User: The target is the glycerol-3-phosphate regulon repressor from Enterobacteriaceae, possibly just one domain of it.

Target sequence: MTIIGGRIDDSSQSCIGDHGRRLLQTIWPDLAFVSCNGWDLEKGITAPTEEKAALKRDLMANARRRILLADSSKYGAWSLFNIAPLASLTDIVTDAHLPDKTREALETLSPQLIIAD

Starting minibinder: MKKKYEKPRLILVIPAEDEDDSSEAARKTRDSFIEKLFKRFPDFDVNILYDDDSINFMLFDIEKLVEKLEEIAES

This is the structural model for those sequences.
């Protein structure tokens, strides 16, 4: 198991995103499970800082499977910086509390919608 | 075609902290998810990137969540 992002060495916290991005740009994940601060049909997945958004874009760019792991309570919310549209994902994994109308709309997109129930 | 000796490379980006750190139940639920995930994924080359995103793991059936993630990883 490898930890990316230098969180163990707190002295480099300001450089974690930059070091993490350089590492991510050199690897080819089979699976990337990505979290977010908000996800929305129109706004896509978003992050609160440009550095976090760029890091997640780099992770997703090289991954064969790009899987969003997000709970339903964060649907319809967004932060300042875009990571990617929902259609750029291969899979979306969420919980059973997603409203029926939202589930139906998401089922028209290319990603597989997976309800953990 | 199955690659006999190759581990799938998994990168998991999860919150370092749960949505509300004051909640003992929420922390226990996230810790249960992480524990079950590593038990179910022992043959994967797992790489964890921690961030400050939030996931309310209490909305999930944790056993079903781990099961679905494993199905994705094996497909």

Every structure and every gain, loss or neutral effect discussed here is a computational estimate, not a measurement.

What happens if the binder has Leu12 to Thr, Leu49 to Phe and Asn56 to Tyr?

Advisor: This variant is predicted to destabilize the complex greatly, with no reliable pose. Originally, Leu12 on the binder's first strand rests against target Phe33, Leu49 on its second strand against Ile4, and loop residue Asn56 makes a backbone hydrogen bond to Asp71. Polar threonine may suit an aromatic partner poorly, and the two new rings may crowd their sites.

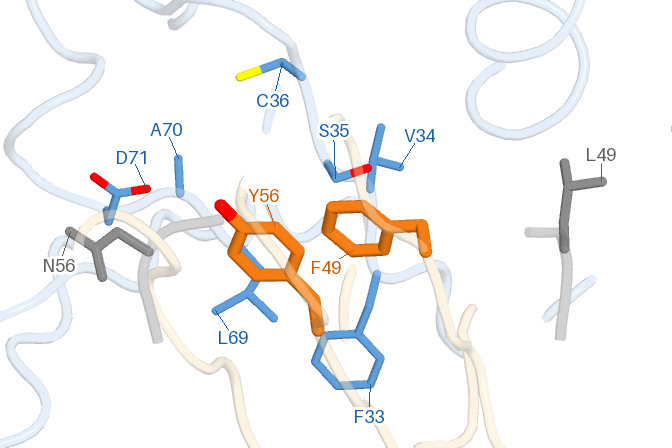
Asn56 to Tyr and Leu49 to Phe, overlaid on the earlier pose near target Phe33, Leu69 and Asp71, with old side chains gray, new ones orange and target residues blue. Throughout, dashed lines are the polar contacts of just the one model drawn; the text goes by what most predictions agree on, which may be fewer bonds.

User: What about Ile14 to Met, Leu49 to Lys and Phe60 to Leu?

Advisor: Predicted binding is sharply reduced, and the binder's placement is uncertain. Ile14 only grazes target Ser35, but loop residue Phe60 covers target Leu69, Asp71, Thr94, Asp95 and Ala116. Leucine may not span that surface, while Lys49 would bring charge toward hydrophobic Ile4.

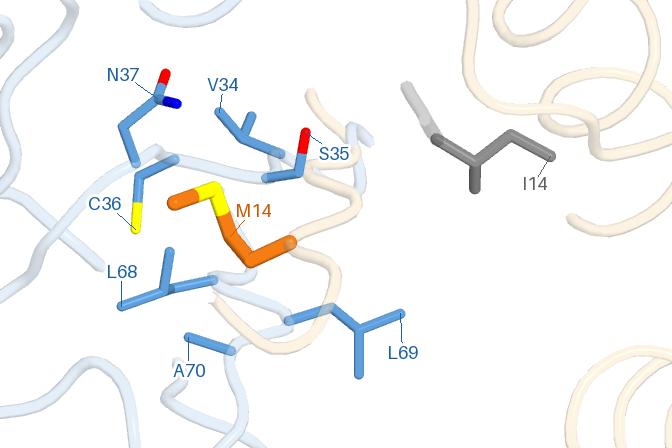
Ile14 to Met, overlaid on the earlier pose near target Val34, Ser35 and Cys36.

User: And Val13 to Ala, Lys64 to Tyr and Leu69 to Phe?

Advisor: The set is computed to be highly unfavorable, giving no trustworthy pose. Val13 pairs its backbone with target Phe33, and alanine favors strands less. On the second helix, Lys64 meets target Ala116 and Asp117, and Leu69 meets Phe33 and Val93, where rings could be too bulky.

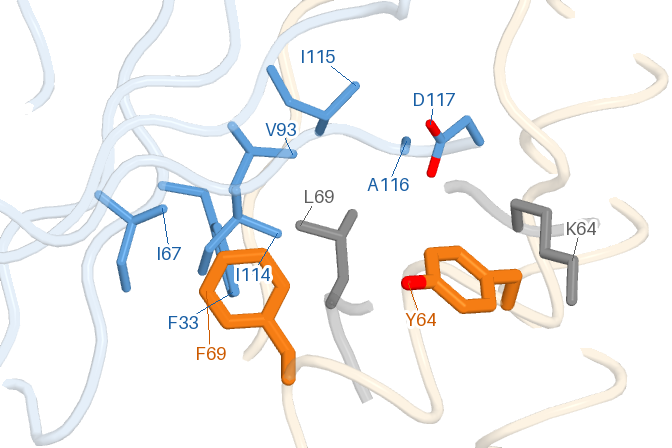
Leu69 to Phe and Lys64 to Tyr, overlaid on the earlier pose near target Phe33, Val93 and Ala116.

User: How do Leu12 to Gln and Asn47 to His fare?

Advisor: Predicted binding is reduced, again without a dependable pose. Glutamine puts a polar group where leucine meets target Phe33. On the second strand, histidine may not reproduce Asn47's hydrogen bond to target Thr2. Either could be responsible.

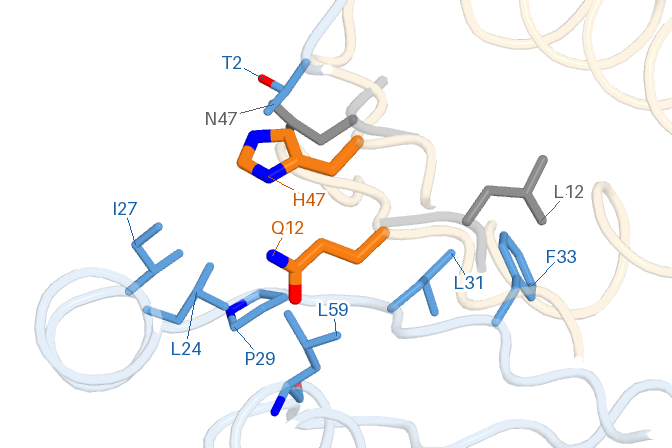
Leu12 to Gln and Asn47 to His, with target Thr2, Leu31 and Phe33.

User: What comes of Phe38 to Leu, Asp52 to Glu and Phe60 to Arg?

Advisor: They are predicted to destabilize the complex severely, leaving its geometry unresolved. Phe38 on the first helix originally touches target Met1, and loop residue Asp52 forms a salt bridge with Lys52. Glutamate keeps that charge. Arginine might complement the aspartates near Phe60, but it sacrifices a broad hydrophobic ring.

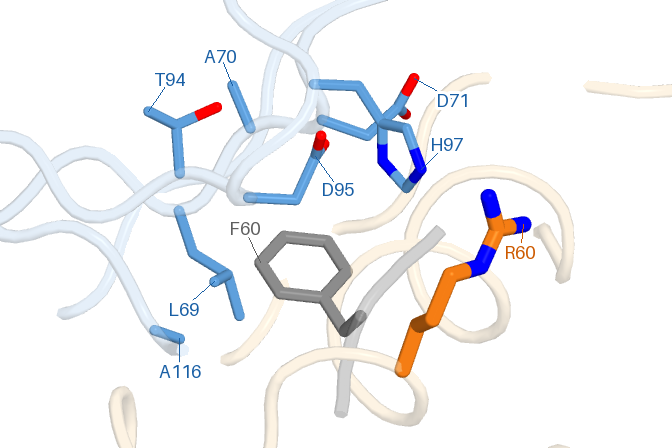
Phe60 to Arg, overlaid on the earlier pose near target Asp71, Thr94 and Asp95.

User: Consider Ile11 to Asn with Asn56 to Ala.

Advisor: Predicted binding is greatly reduced, and no convincing pose emerges. Ile11 contacts target Pro29 and Leu59 while pairing its backbone with Leu31 and Phe33. Asparagine probably suits neither that nonpolar site nor the strand. Ala56 also gives up the side chain lying against target Asp71.

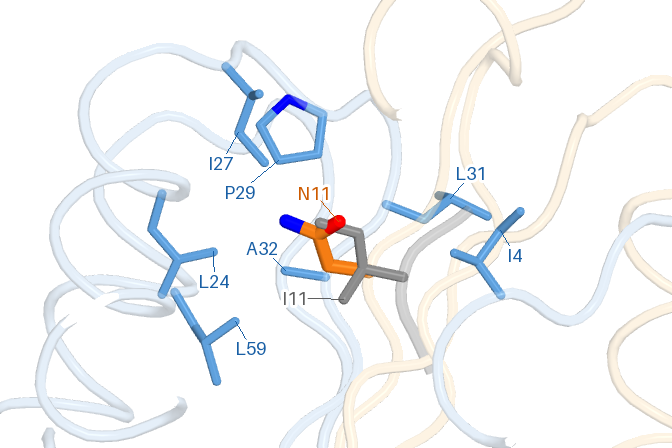
Ile11 to Asn, with target Pro29, Leu31 and Leu59.

User: What do Tyr5 to Pro and Leu12 to Val do?

Advisor: They are predicted to stabilize the complex greatly, and this variant becomes the current lead. Loop position 5 has no lasting target contact either way. Val12 still rests on target Phe33, which binder Leu37 and Phe41 now also reach, while Phe44 meets target Leu31. A few contacts disappear, including Phe60's with target Leu69. Compact, nonpolar valine may favor the strand and let its neighbors close in, though proline could contribute too.

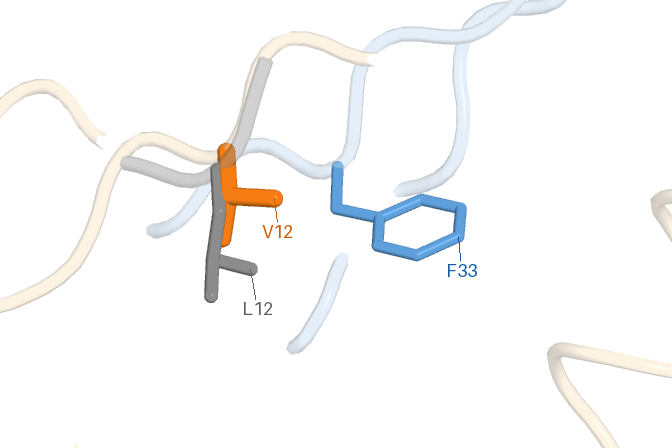
Leu12 to Val, beside target Phe33.

User: On that lead, what about Arg9 to Lys and Ser54 to Leu?

Advisor: Predicted binding is essentially unchanged, so the lead stays. Lys9 loses contact with target Ile27 but keeps the first strand's backbone bonds to Asp30 and Leu31. Loop residue Leu54 retains backbone pairing with target Cys36 and trades a hydrogen bond to Lys74 for packing. The backbone may matter most at both sites.

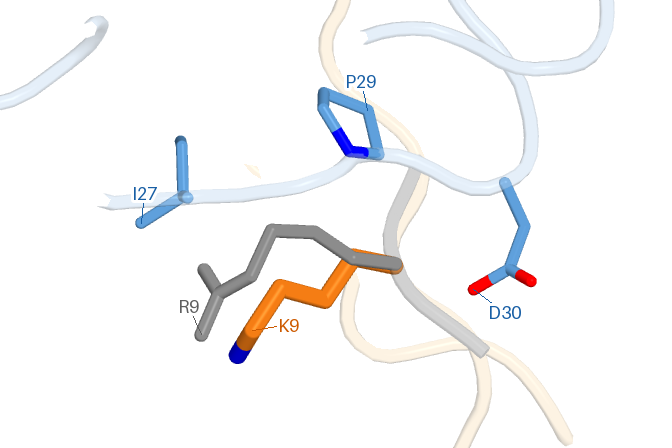
Arg9 to Lys, with target Ile27, Pro29 and Asp30.

User: And Val12 to Tyr, Phe38 to Leu and Tyr50 to His?

Advisor: This combination is computed to be strongly unfavorable. Tyr12 now pairs its backbone with target Phe33 and contacts Leu59, while Arg9 and Val13 lose backbone bonds to Leu31 and Ser35. The large ring may disturb the strand's alignment. Position 38 stays clear of the target, and His50 loses tyrosine's faint contact with Ile3 and Ile4.

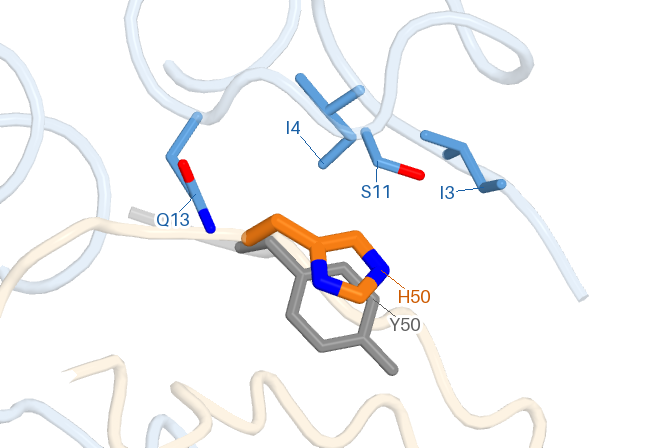
Tyr50 to His, with target Ile3 and Ile4.

User: How about Ile11 to Ala and Asp53 to Ser?

Advisor: The pair is predicted to destabilize the complex. Ala11 keeps its backbone pairing and touches target Pro29, but no longer reaches Ile27 or Leu59. In the loop, Ser53 turns a salt bridge with target Lys56 into a hydrogen bond, and Asp51 loses its bridge to Lys52. Both thinner packing and weaker charge pairing could cost.

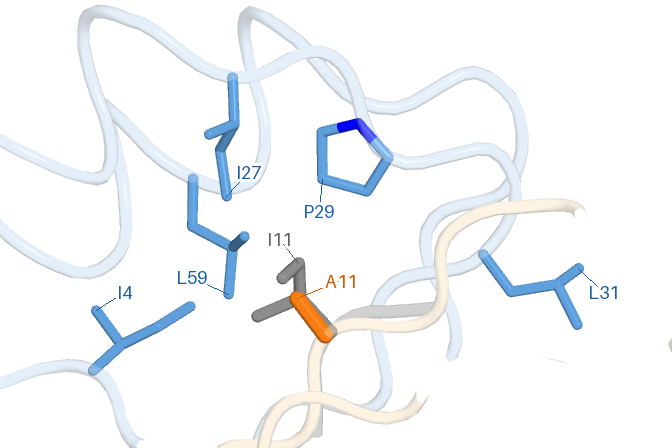
Ile11 to Ala, with target Ile27, Pro29 and Leu59.

User: What follows from Arg9 to Met, Lys68 to Asn and Ala73 to Arg?

Advisor: Predicted binding is much reduced. Met9 keeps its backbone bonds, touching target Pro29 instead of Ile27. On the second helix, the shorter Asn68 holds target Ile114 but loses Ala116, and position 73 still just brushes Leu31. Leu37 and Phe41 leave target Phe33, suggesting a looser hydrophobic cluster that no single replacement clearly explains.

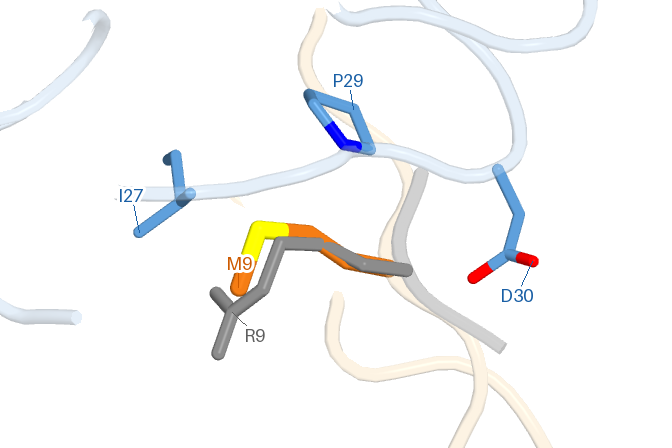
Arg9 to Met, with target Ile27, Pro29 and Asp30.

User: And Met1 to Glu, Asp51 to Lys and Asp53 to Pro?

Advisor: The computed effect is very unfavorable, and the binder shifts. Position 1 stays off the target. Lys51, on the second strand, loses salt bridges to target Lys52 and Lys56 and merely grazes Ile8. Pro53 loses aspartate's contacts with Ser35, Cys36 and Lys56, and Arg9's backbone pairing goes too. Removing two acids and adding a positive charge probably suits this basic patch badly.

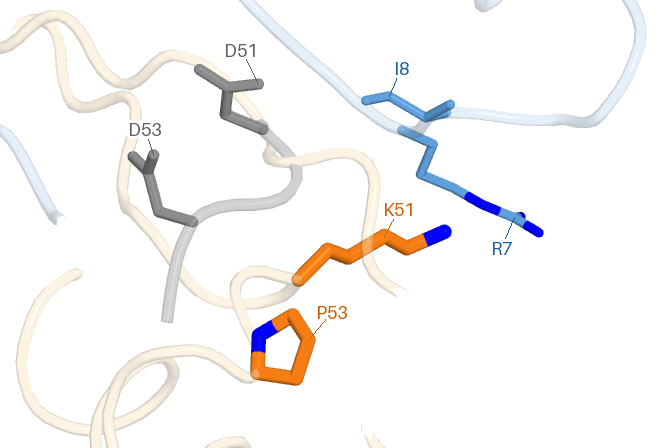
Asp51 to Lys and Asp53 to Pro near target Arg7 and Ile8, with the old binder overlaid on the new pose.

User: What about Phe38 to Leu with Ser54 to Pro?

Advisor: Predicted binding is about the same, and the lead is retained. Leu38 only skims target Met1. Pro54 gives up hydrogen bonds to target Cys36 and Lys74 but lies against Asn37 and Lys74, while Val13 loses its bonds to Ser35. New packing may compensate, so even the backbone bond at 54 seems dispensable.

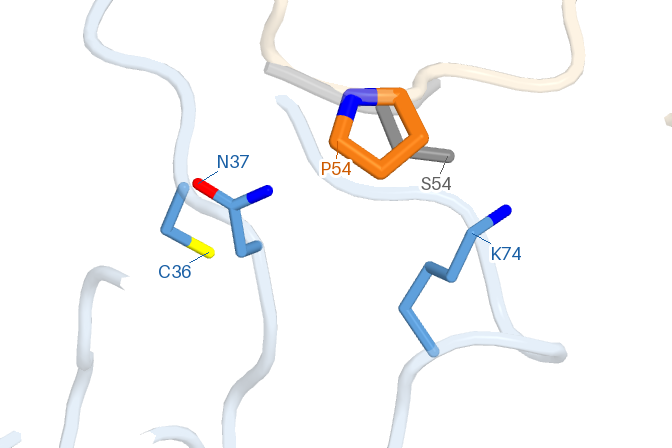
Ser54 to Pro, with target Cys36, Asn37 and Lys74.

User: How do Ile34 to Leu, Ile48 to Met and Ser75 to Ile fare?

Advisor: They are predicted to destabilize the complex considerably. Position 34, on the first helix, stays away from the target, and terminal Ile75 loses a faint contact with target Arg65. Met48 loses backbone pairing with target Ile4, while Val13 leaves Ser35 and Leu37 leaves Phe33. Branched isoleucine may hold the second strand in shape better.

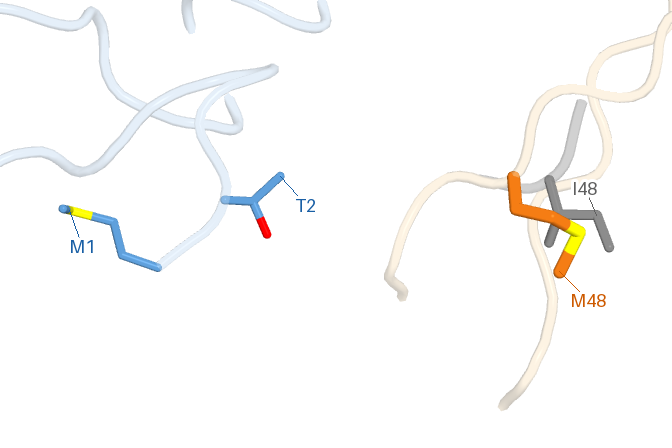
Ile48 to Met, with target Met1 and Thr2.

User: And Phe44 to Val with Phe60 to Ile?

Advisor: Predicted binding is sharply reduced, with no credible pose. In the lead, second-strand Phe44 covers target Leu31, and Phe60 covers Asp71, Thr94, Asp95 and Ala116. Smaller side chains probably leave gaps at one or both sites.

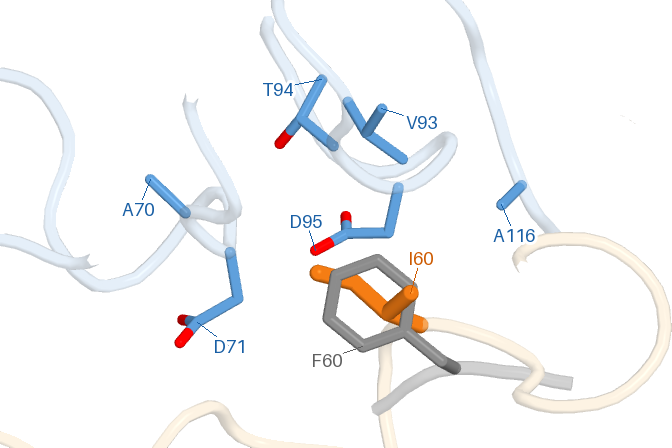
Phe60 to Ile, with target Asp71, Thr94 and Asp95.

User: What about Pro8 to Gly, Leu49 to Ile and Lys64 to Ser?

Advisor: These are computed to be favorable, making this variant the current lead. Gly8, on the first strand, retains little of proline's contact with target Asp30. Ile49 rests on target Leu24, where leucine only grazed Ile4. Ser64 keeps contact with target Asp117, adds Ala116 and hydrogen-bonds to Asp117's backbone. Asn47 and Asp52 gain contacts with Ile8 and Asn37, though Phe60 leaves Ala116. Better strand packing and the new hydrogen bonds plausibly share the credit.

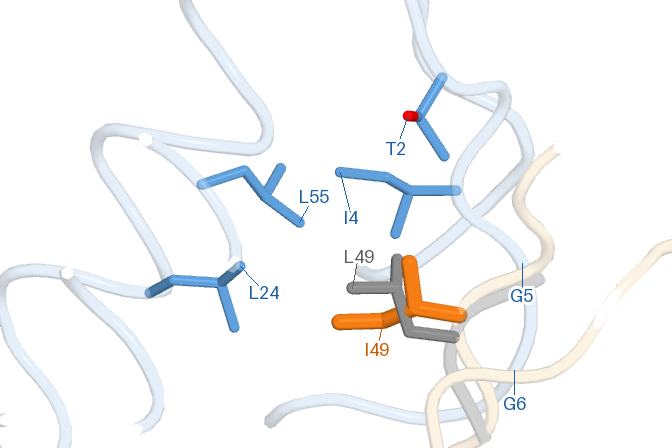
Leu49 to Ile, with target Ile4 and Leu24.

User: Which design is best overall, and what does this target want?

Advisor: The best carries Tyr5 to Pro, Pro8 to Gly, Leu12 to Val, Leu49 to Ile and Lys64 to Ser. Its predicted binding is greatly improved over the start, with a confidently modelled interface.

Final sequence: MKKKPEKGRLIVVIPAEDEDDSSEAARKTRDSFIEKLFKRFPDFDVNIIYDDDSINFMLFDIESLVEKLEEIAES

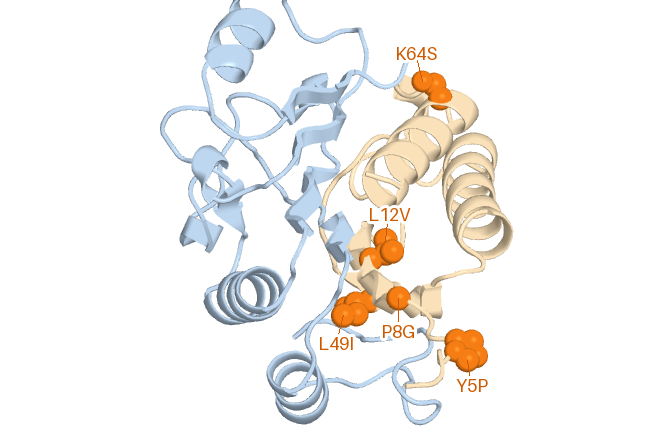
The final complex, with the target pale blue, the binder pale orange and side chains that differ from the start as orange spheres.

Since replacements come in groups, individual preferences are inferences. The predictions favor a binder strand, residues 9 to 13, paired with the target backbone from Asp30 to Ser35. They favor branched nonpolar side chains at 11 and 12, with Leu37, Phe41 and Phe44 closing around target Phe33 and Leu31, and isoleucine at 48 and 49. Acidic residues at 51 to 53 suit target Lys52 and Lys56. Phe60's ring suits the surface around target Thr94 and Asp95, and serine at 64 suits target Asp117. Positions 38 and 54 appear tolerant.

The predictions argue against polar residues at 11 or 12, shrinking 11, a large ring at 12, positive charge at 51 and giving up the ring at 60.